The target was a lysozyme inhibitor LprI-like N-terminal domain-containing protein from Brucellaceae.

Target sequence, possibly a single domain: MHDNKRLGQDMKRLATAGFLILAIMQSSVAYADLKAADRRLNDLYSQVINSLPASNQMQLKESQRNWIKYRDSECRYQQVNYAIMVSEADCKEILTRQRADLLNQQLGWLKKMADEADTESSTECRQEIGAKAANVLVNQCKEISPATHPPCNASNSCDMIRDEIKRGCSMVGDKKPPYCQ

Starting minibinder: MAEKHVELADGISADLDGQDITVTVDGREFEASVSVELTASTPVSVERDDDFLTIKVHDANGNTVAFAFVSLD

This is the structural model for those sequences.
């Protein structure tokens, strides 16, 4: 079927072909826009809920449920009262994009909170717990680590030294030093 | 042809195609989308709370790796 039959027989006319392609793409873009917004929202929801403590995940689940009910109610209201101005799908896309932006901001807050905790743990261990206590960890690290070049020095974070101690402890059998527990 | 049909619960089924999930509840169709690719072996489950469905996508270990939502209202 040639859409150009009634306007002419020349499928090489770029303006006509471009117009028909744009019309088809506009319909596909509108449907794709809502699907893309839904996918982005659901992806961000997954990232936020997985970054929350388990005890706080129910708050997000309830918030999301209530938000979906709000979106559907609002877009039904707009469909009934403003159908000539906005479609239900466009309404849902707009609100879904706004919700996704909110969750993205919250994900940024969670990442910033995690980075601040990691920044504290990236402080030199001798500065974090004092040189004497840091040297105890360094000596334990050197004793238990199987690595050729272990991170056993007080200028590394305490967490880095403790992680290597934990790794070394997991590799020894019945002869665990007292600090392995 | 890449589509997979699964029964999730009594009266609830899903058709998986790419990133799209078409959920059928007592003959009514609802659409949702996820950020992960869905294959014939992808495990999917549903939680229903009244008129609200949570669709969960799992990995081979049973961990939930994606979510989608359907309101039946």
């Amino acid at each position: 079927m040639h859409d150009n039959k009634r306007l002419g027989q020349d499928m090489k006319r770029l303006a006509t072909a471009g117009f028909l392609i744009l019309a088809i793409m506009q319909s596909s873009v509108a449907y794709a826009d809502l699907k893309a917004a839904d996918r982005r929202l659901n992806d961000l929801y997954s990232q936020v809920i997985n970054s929350l403590p388990a005890s706080n995940q129910m708050q997000l689940k309830e918030s999301q449920r209530n938000w979906i009910k709000y979106r559907d109610s609002e877009c039904r209201y707009q469909q009934v009262n403003y159908a000539i101005m906005v479609s239900e799908a466009d309404c849902k896309e707009i609100l879904t994009r706004q919700r996704a932006d909110l969750l993205n901001q919250q994900l940024g807050w969670l990442k910033k909170m995690a980075d601040e905790a990691d920044t504290e743990s990236s402080t030199e261990c001798r500065q974090e717990i004092g040189a004497k206590a840091a040297n105890v960890l360094v000596n334990q690290c050197k004793e238990i680590s199987p690595a050729t070049h272990p991170p056993c020095n007080a200028s590394n974070s305490c967490d880095m030294i403790r992680d290597e101690i934990k790794r070394g402890c997991s590799m020894v059998g019945d002869k665990k030093p007292p600090y392995c527990q | 042809m890449a589509e997979k049909h699964v029964e999730l619960a009594d009266g609830i089924s899903a058709d998986l195609d790419g990133q799209d999930i078409t959920v059928t509840v007592d003959g009514r169709e609802f659409e949702a989308s996820v950020s992960v690719e869905l294959t014939a072996s992808t495990p999917v489950s549903v939680e229903r709370d009244d008129d609200f469905l949570t669709i969960k996508v799992h990995d081979a270990n049973g961990n939930t790796v994606a979510f989608a939502f359907v309101s039946l209202d």

All structures and mutation effects here were computed, and none was measured.

Introduced together, A to N at position 32, S to D at position 33 and S to H at position 35 were a large setback for predicted binding. The binder's S33 had rested against the target's R39 and made a backbone hydrogen bond to N42, while its S35 had hydrogen-bonded to the target's D43. The variant could not be placed reliably, so the responsible mutation stayed unclear.

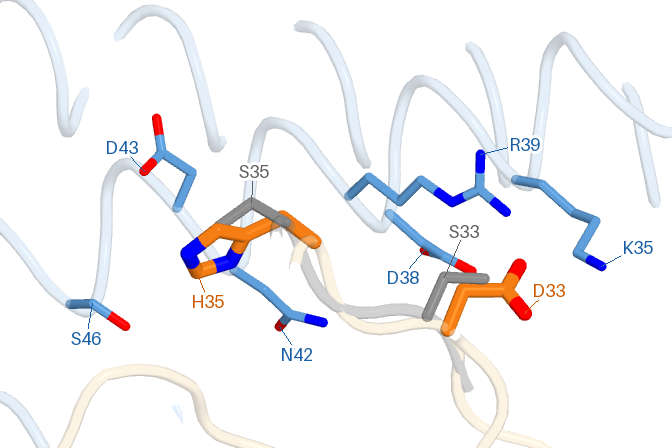
S to D at position 33 and S to H at position 35 near the target's R39, N42 and D43, with old side chains gray, new ones orange and target residues blue. The close-ups each come from a single predicted structure, whose polar contacts are dashed; a bond that most other predictions lack is treated as absent in the text.

The next variant, with V to Y at position 34, D to S at position 50 and F to H at position 67, was predicted to bind far less strongly than the incumbent, still the starting design. The binder's F67 had lain across the target's Y45, S46 and I49. Histidine added hydrogen bonding to S46 but let go of I49, and the binder's F69 lost the target's N42. A new backbone bond from position 34 to the target's R39 apparently could not offset the thinner packing.

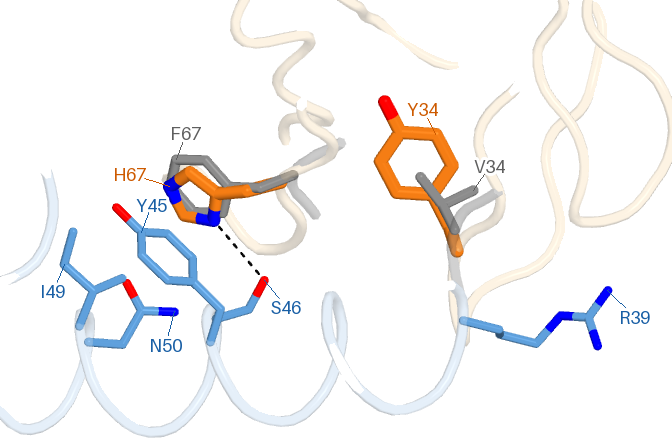
F to H at position 67 and V to Y at position 34, with the target's R39, Y45, S46 and I49.

Step three evaluated E to S at position 47, D to Q at position 50 and A to E at position 68. This binder was modelled as much weaker, with no dependable pose. Serine removed the charge that had paired with the target's K61. The binder's A68 had only grazed the target's N42, and a long, charged glutamate may have been hard to fit there.

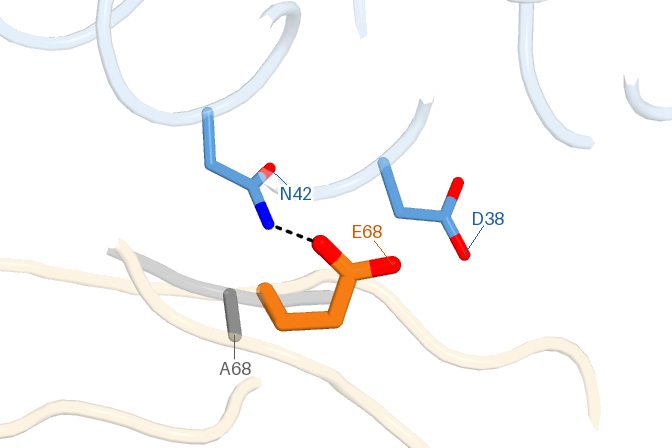
A to E at position 68 beside the target's D38 and N42.

After Q to E at position 19, S to A at position 33 and E to Y at position 47, the binder likely bound far more loosely. Its Q19 and S33 had both leaned on the target's R39, and its E47 had formed the salt bridge to the target's K61. An acid near an arginine looked reasonable on paper, but the combination yielded no trustworthy complex.

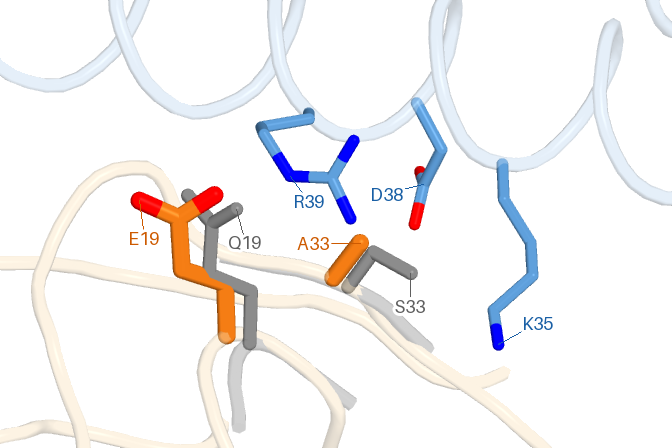
S to A at position 33 and Q to E at position 19, with the target's K35, D38 and R39.

F to T at position 52, F to N at position 67 and F to T at position 69 were expected to lower affinity sharply. The binder's F52 had covered the target's R65 and I68, and its F67 and F69 had covered a patch including the target's Y45, I49, Q64 and I68. Small polar side chains bury far less nonpolar surface than these rings, which probably explained why no convincing pose remained.

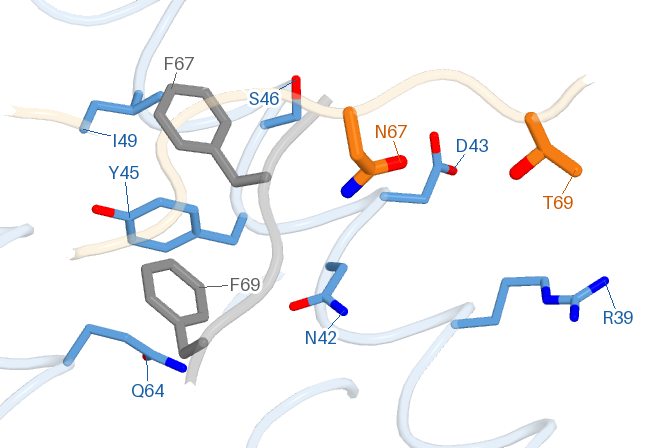
F to N at position 67 and F to T at position 69, facing the target's Y45, I49 and Q64.

Swapping in E to K at position 31, S to H at position 33 and F to E at position 52 left a much weaker predicted binder, again without a clear placement. The binder's E31 had scarcely reached the target's Y31. The likelier problems were a ring replacing the compact serine near the target's R39 and a charge replacing the phenylalanine against the target's I68.

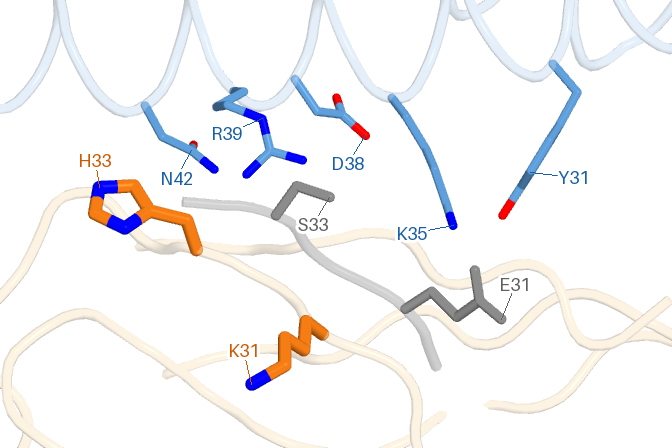
S to H at position 33 and E to K at position 31, near the target's Y31, R39 and N42.

Introduced into the binder, S to T at position 35, A to Q at position 66 and F to Y at position 67 improved predicted binding, and this became the incumbent. Tyrosine kept the ring against the target's Y45, S46 and I49, and its backbone now bonded to S46. Glutamine hydrogen-bonded to the target's D43, which alanine had not reached, while threonine added packing on the target's R39. The binder's T64 also gained a backbone bond to the target's N50, though its F69 lost N42. Adding polar contacts while preserving the aromatic cover plausibly accounted for the gain.

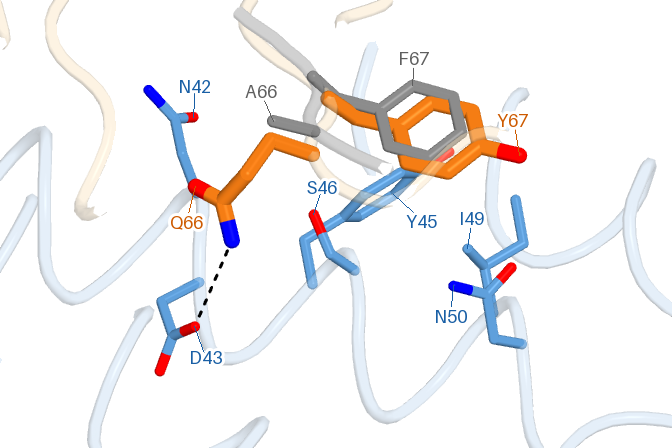
F to Y at position 67 and A to Q at position 66, with the target's D43, Y45, S46 and I49.

A variant carrying V to M at position 34, Q to L at position 66 and Y to N at position 67 was predicted to bind less strongly than the new incumbent. Leucine could not hydrogen-bond to the target's D43, and asparagine kept the backbone bond to S46 but no longer covered I49. The bonds from the binder's T35 and T64 vanished too. Methionine, like valine, only brushed the target's R39.

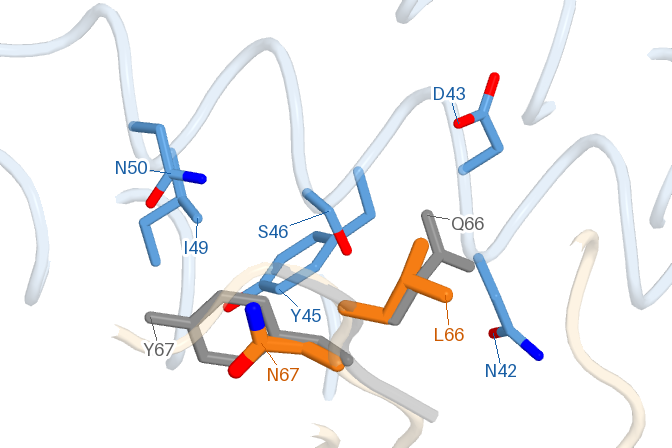
Y to N at position 67 and Q to L at position 66, against the target's D43, Y45, S46 and I49.

Step nine evaluated Q to R at position 19, F to I at position 52 and T to S at position 64. This binder was modelled as stronger and took over as the incumbent. Isoleucine retained the target's R65 and I68 and added K69, suggesting that a branched hydrocarbon suited this patch of isoleucine and long basic side chains. Serine kept the backbone bond to the target's N50, while arginine made little contact with R39. The binder's S71 also gained a hydrogen bond to the target's D72, and its D73 a salt bridge to R76, so no single mutation could take the credit.

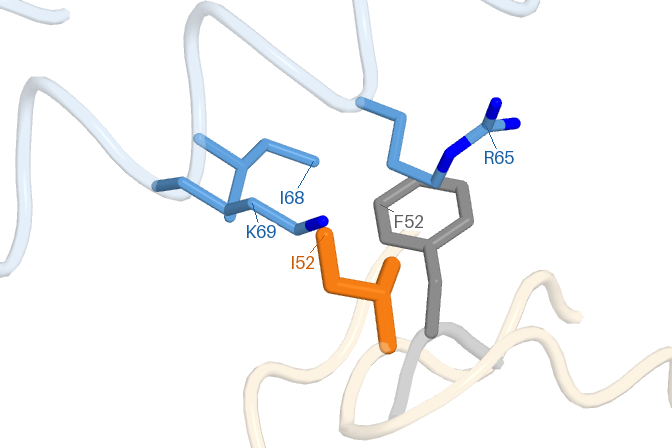
F to I at position 52, with the target's R65, I68 and K69.

After D to F at position 20, I to Y at position 52 and A to K at position 68, the binder likely bound much more loosely and had no reliable pose. Its D20 had formed salt bridges with the target's K35 and R39, which phenylalanine could not replace. The extra bulk at binder positions 52 and 68 may also have crowded the interface.

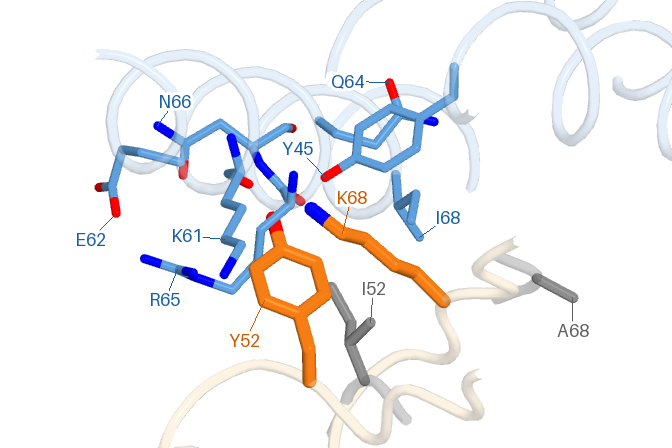
I to Y at position 52 and A to K at position 68, laid onto the earlier design's pose near the target's Y45, R65 and I68.

S to N at position 33, T to S at position 35 and S to D at position 71 were expected to leave affinity about intact, and the incumbent stayed. Asparagine preserved the backbone bonds to the target's D38 and N42 and added packing, while serine at 35 kept D43 but gave up R39. Aspartate paired with the target's K69 but sat near the like-charged D72, and the binder's D73 switched from the target's R76 to K69. Gains and losses seemed to cancel.

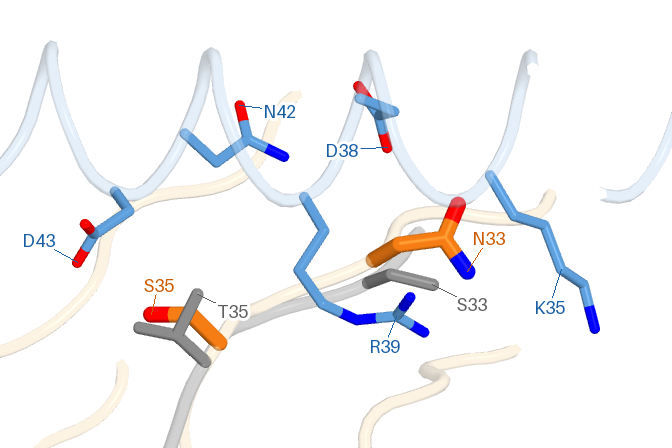
S to N at position 33 and T to S at position 35, with the target's D38, R39, N42 and D43.

Swapping in D to N at position 49, Q to S at position 66 and S to K at position 71 gave a far weaker predicted binder. Neutral asparagine lost the salt bridge to the target's R65, and serine fell short of D43. Lysine did pair with the target's D72, but that apparently did not compensate, especially as the binder's S33 lost its bond to the target's D38 and its D73 lost R76.

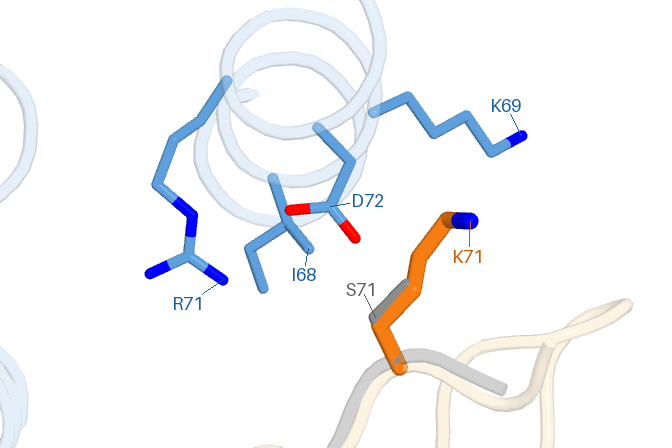
S to K at position 71, among the target's I68, K69, R71 and D72.

Introduced next, S to T at position 13, R to Q at position 19 and T to S at position 35 were an improvement for predicted binding and were carried forward. The contacts did not explain it. Binder position 13 stayed off the target, position 19 still only skimmed the target's R39, and serine at 35 kept just its packing on the target's D43.

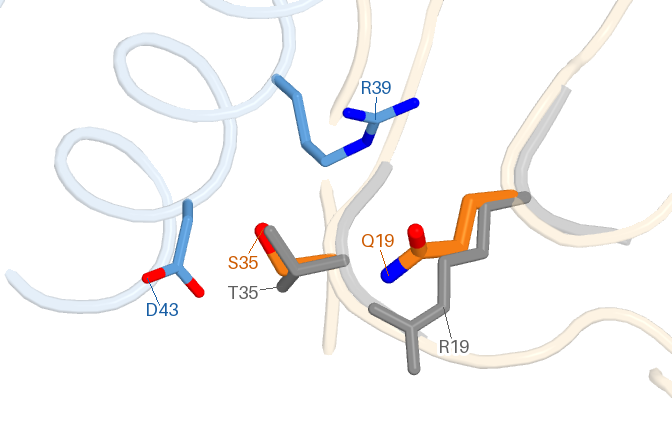
T to S at position 35 and R to Q at position 19, beside the target's R39 and D43.

The variant with E to H at position 31, S to T at position 35 and S to A at position 71 was predicted to bind less strongly than that incumbent. Threonine regained the target's R39 and the hydrogen bond to D43, and the binder's D50 picked up the target's K69. However, histidine lost glutamate's hydrogen bond to the target's Y31, and alanine lost serine's to D72. Those outlying bonds may have mattered more.

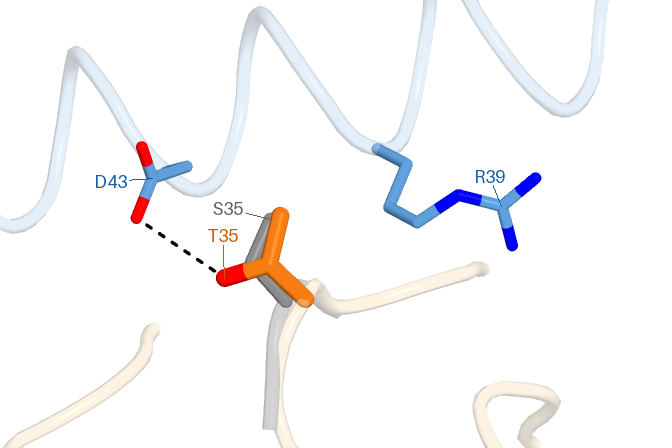
S to T at position 35, with the target's R39 and D43.

Step fifteen evaluated Q to F at position 19, S to Q at position 33 and S to R at position 35. This binder was modelled as weaker. Phenylalanine lay against the target's R39, glutamine kept the backbone bonds to D38 and N42, and arginine paired with D43. Yet the binder's D20 lost its salt bridge to the target's R39 and its packing on K35, perhaps because the larger neighbours disturbed it.

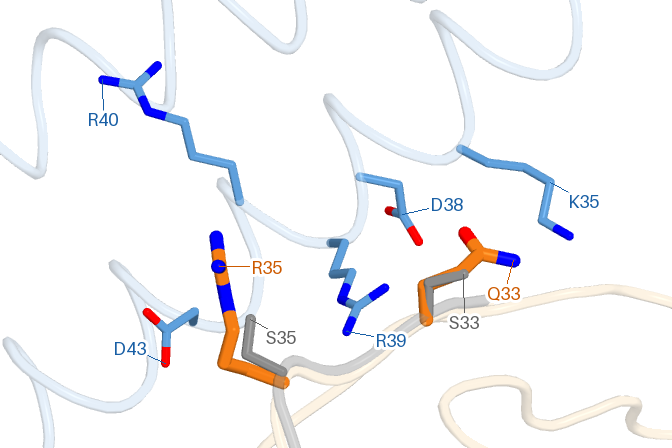
S to Q at position 33 and S to R at position 35, near the target's K35, D38, R39 and D43.

After S to T at position 33, Y to I at position 67 and D to A at position 73, the binder likely bound far more loosely, and its placement became uncertain. Isoleucine removed the ring spanning the target's Y45, S46 and I49, and threonine added a branch where the binder's backbone met the target's D38 and N42. Either could have hurt, whereas the binder's D73 had by then hardly contacted the target's R76.

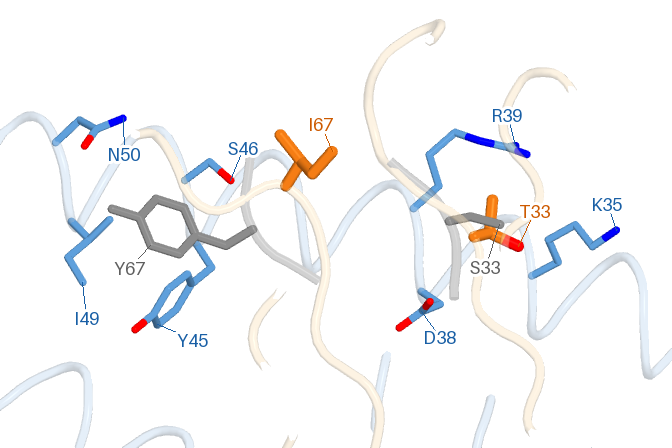
S to T at position 33 and Y to I at position 67, laid onto the earlier design's pose by the target's D38, R39, Y45 and I49.

S to Y at position 33, V to D at position 34 and D to K at position 50 were expected to lower affinity greatly, and no credible pose emerged. The binder's backbone at 33 and 34 had bonded to the target's D38, R39 and N42, a close approach that tyrosine may have obstructed. Lysine also put a positive charge near the target's K69.

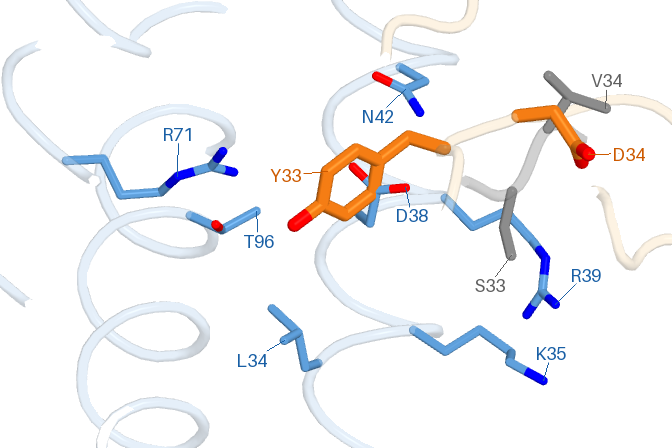
S to Y at position 33 and V to D at position 34, laid onto the earlier design's pose near the target's D38, R39 and N42.

The best design came from step thirteen, with a confidently modelled interface and far better predicted binding than the start. It kept S to T at position 13, F to I at position 52, T to S at position 64, A to Q at position 66 and F to Y at position 67.

Final sequence: MAEKHVELADGITADLDGQDITVTVDGREFEASVSVELTASTPVSVERDDDILTIKVHDANGNSVQYAFVSLD

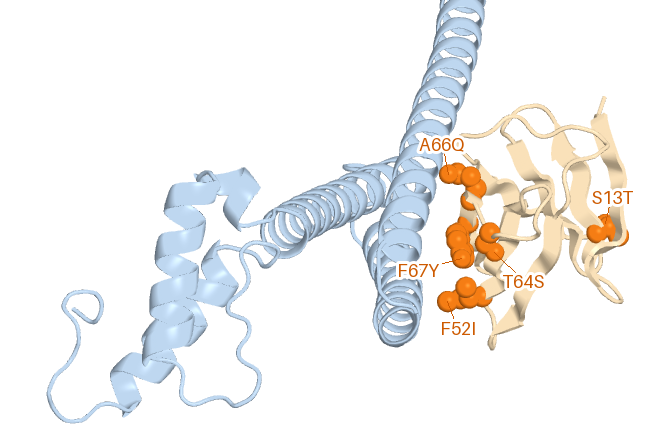
The final complex, with the target pale blue, the binder pale orange and side chains that differ from the start as orange spheres.

Since mutations always came in groups, the preferences at individual positions remained inferences. The predictions favored nonpolar cover on the target's helices: tyrosine or phenylalanine at binder position 67 over Y45 and I49, phenylalanine at 69 over Y45, Q64 and I68, and isoleucine at 52 against R65, I68 and K69.

Around that core, they favored acids at binder positions 20, for the target's K35 and R39, and 49, for its R65. They also favored hydrogen-bonding side chains: glutamine at 66 for the target's D43, glutamate at 31 for its Y31 and serine at 71 for its D72. Serine suited binder positions 33 and 35, with asparagine tolerated at 33 and threonine at 35, probably because compact residues let the backbone approach the target's D38, R39 and N42.

The predictions argued against small polar or charged replacements in the core, bulk at binder positions 33, 35 and 68, and new contacts that came at the cost of the salt bridges from binder positions 20 and 49.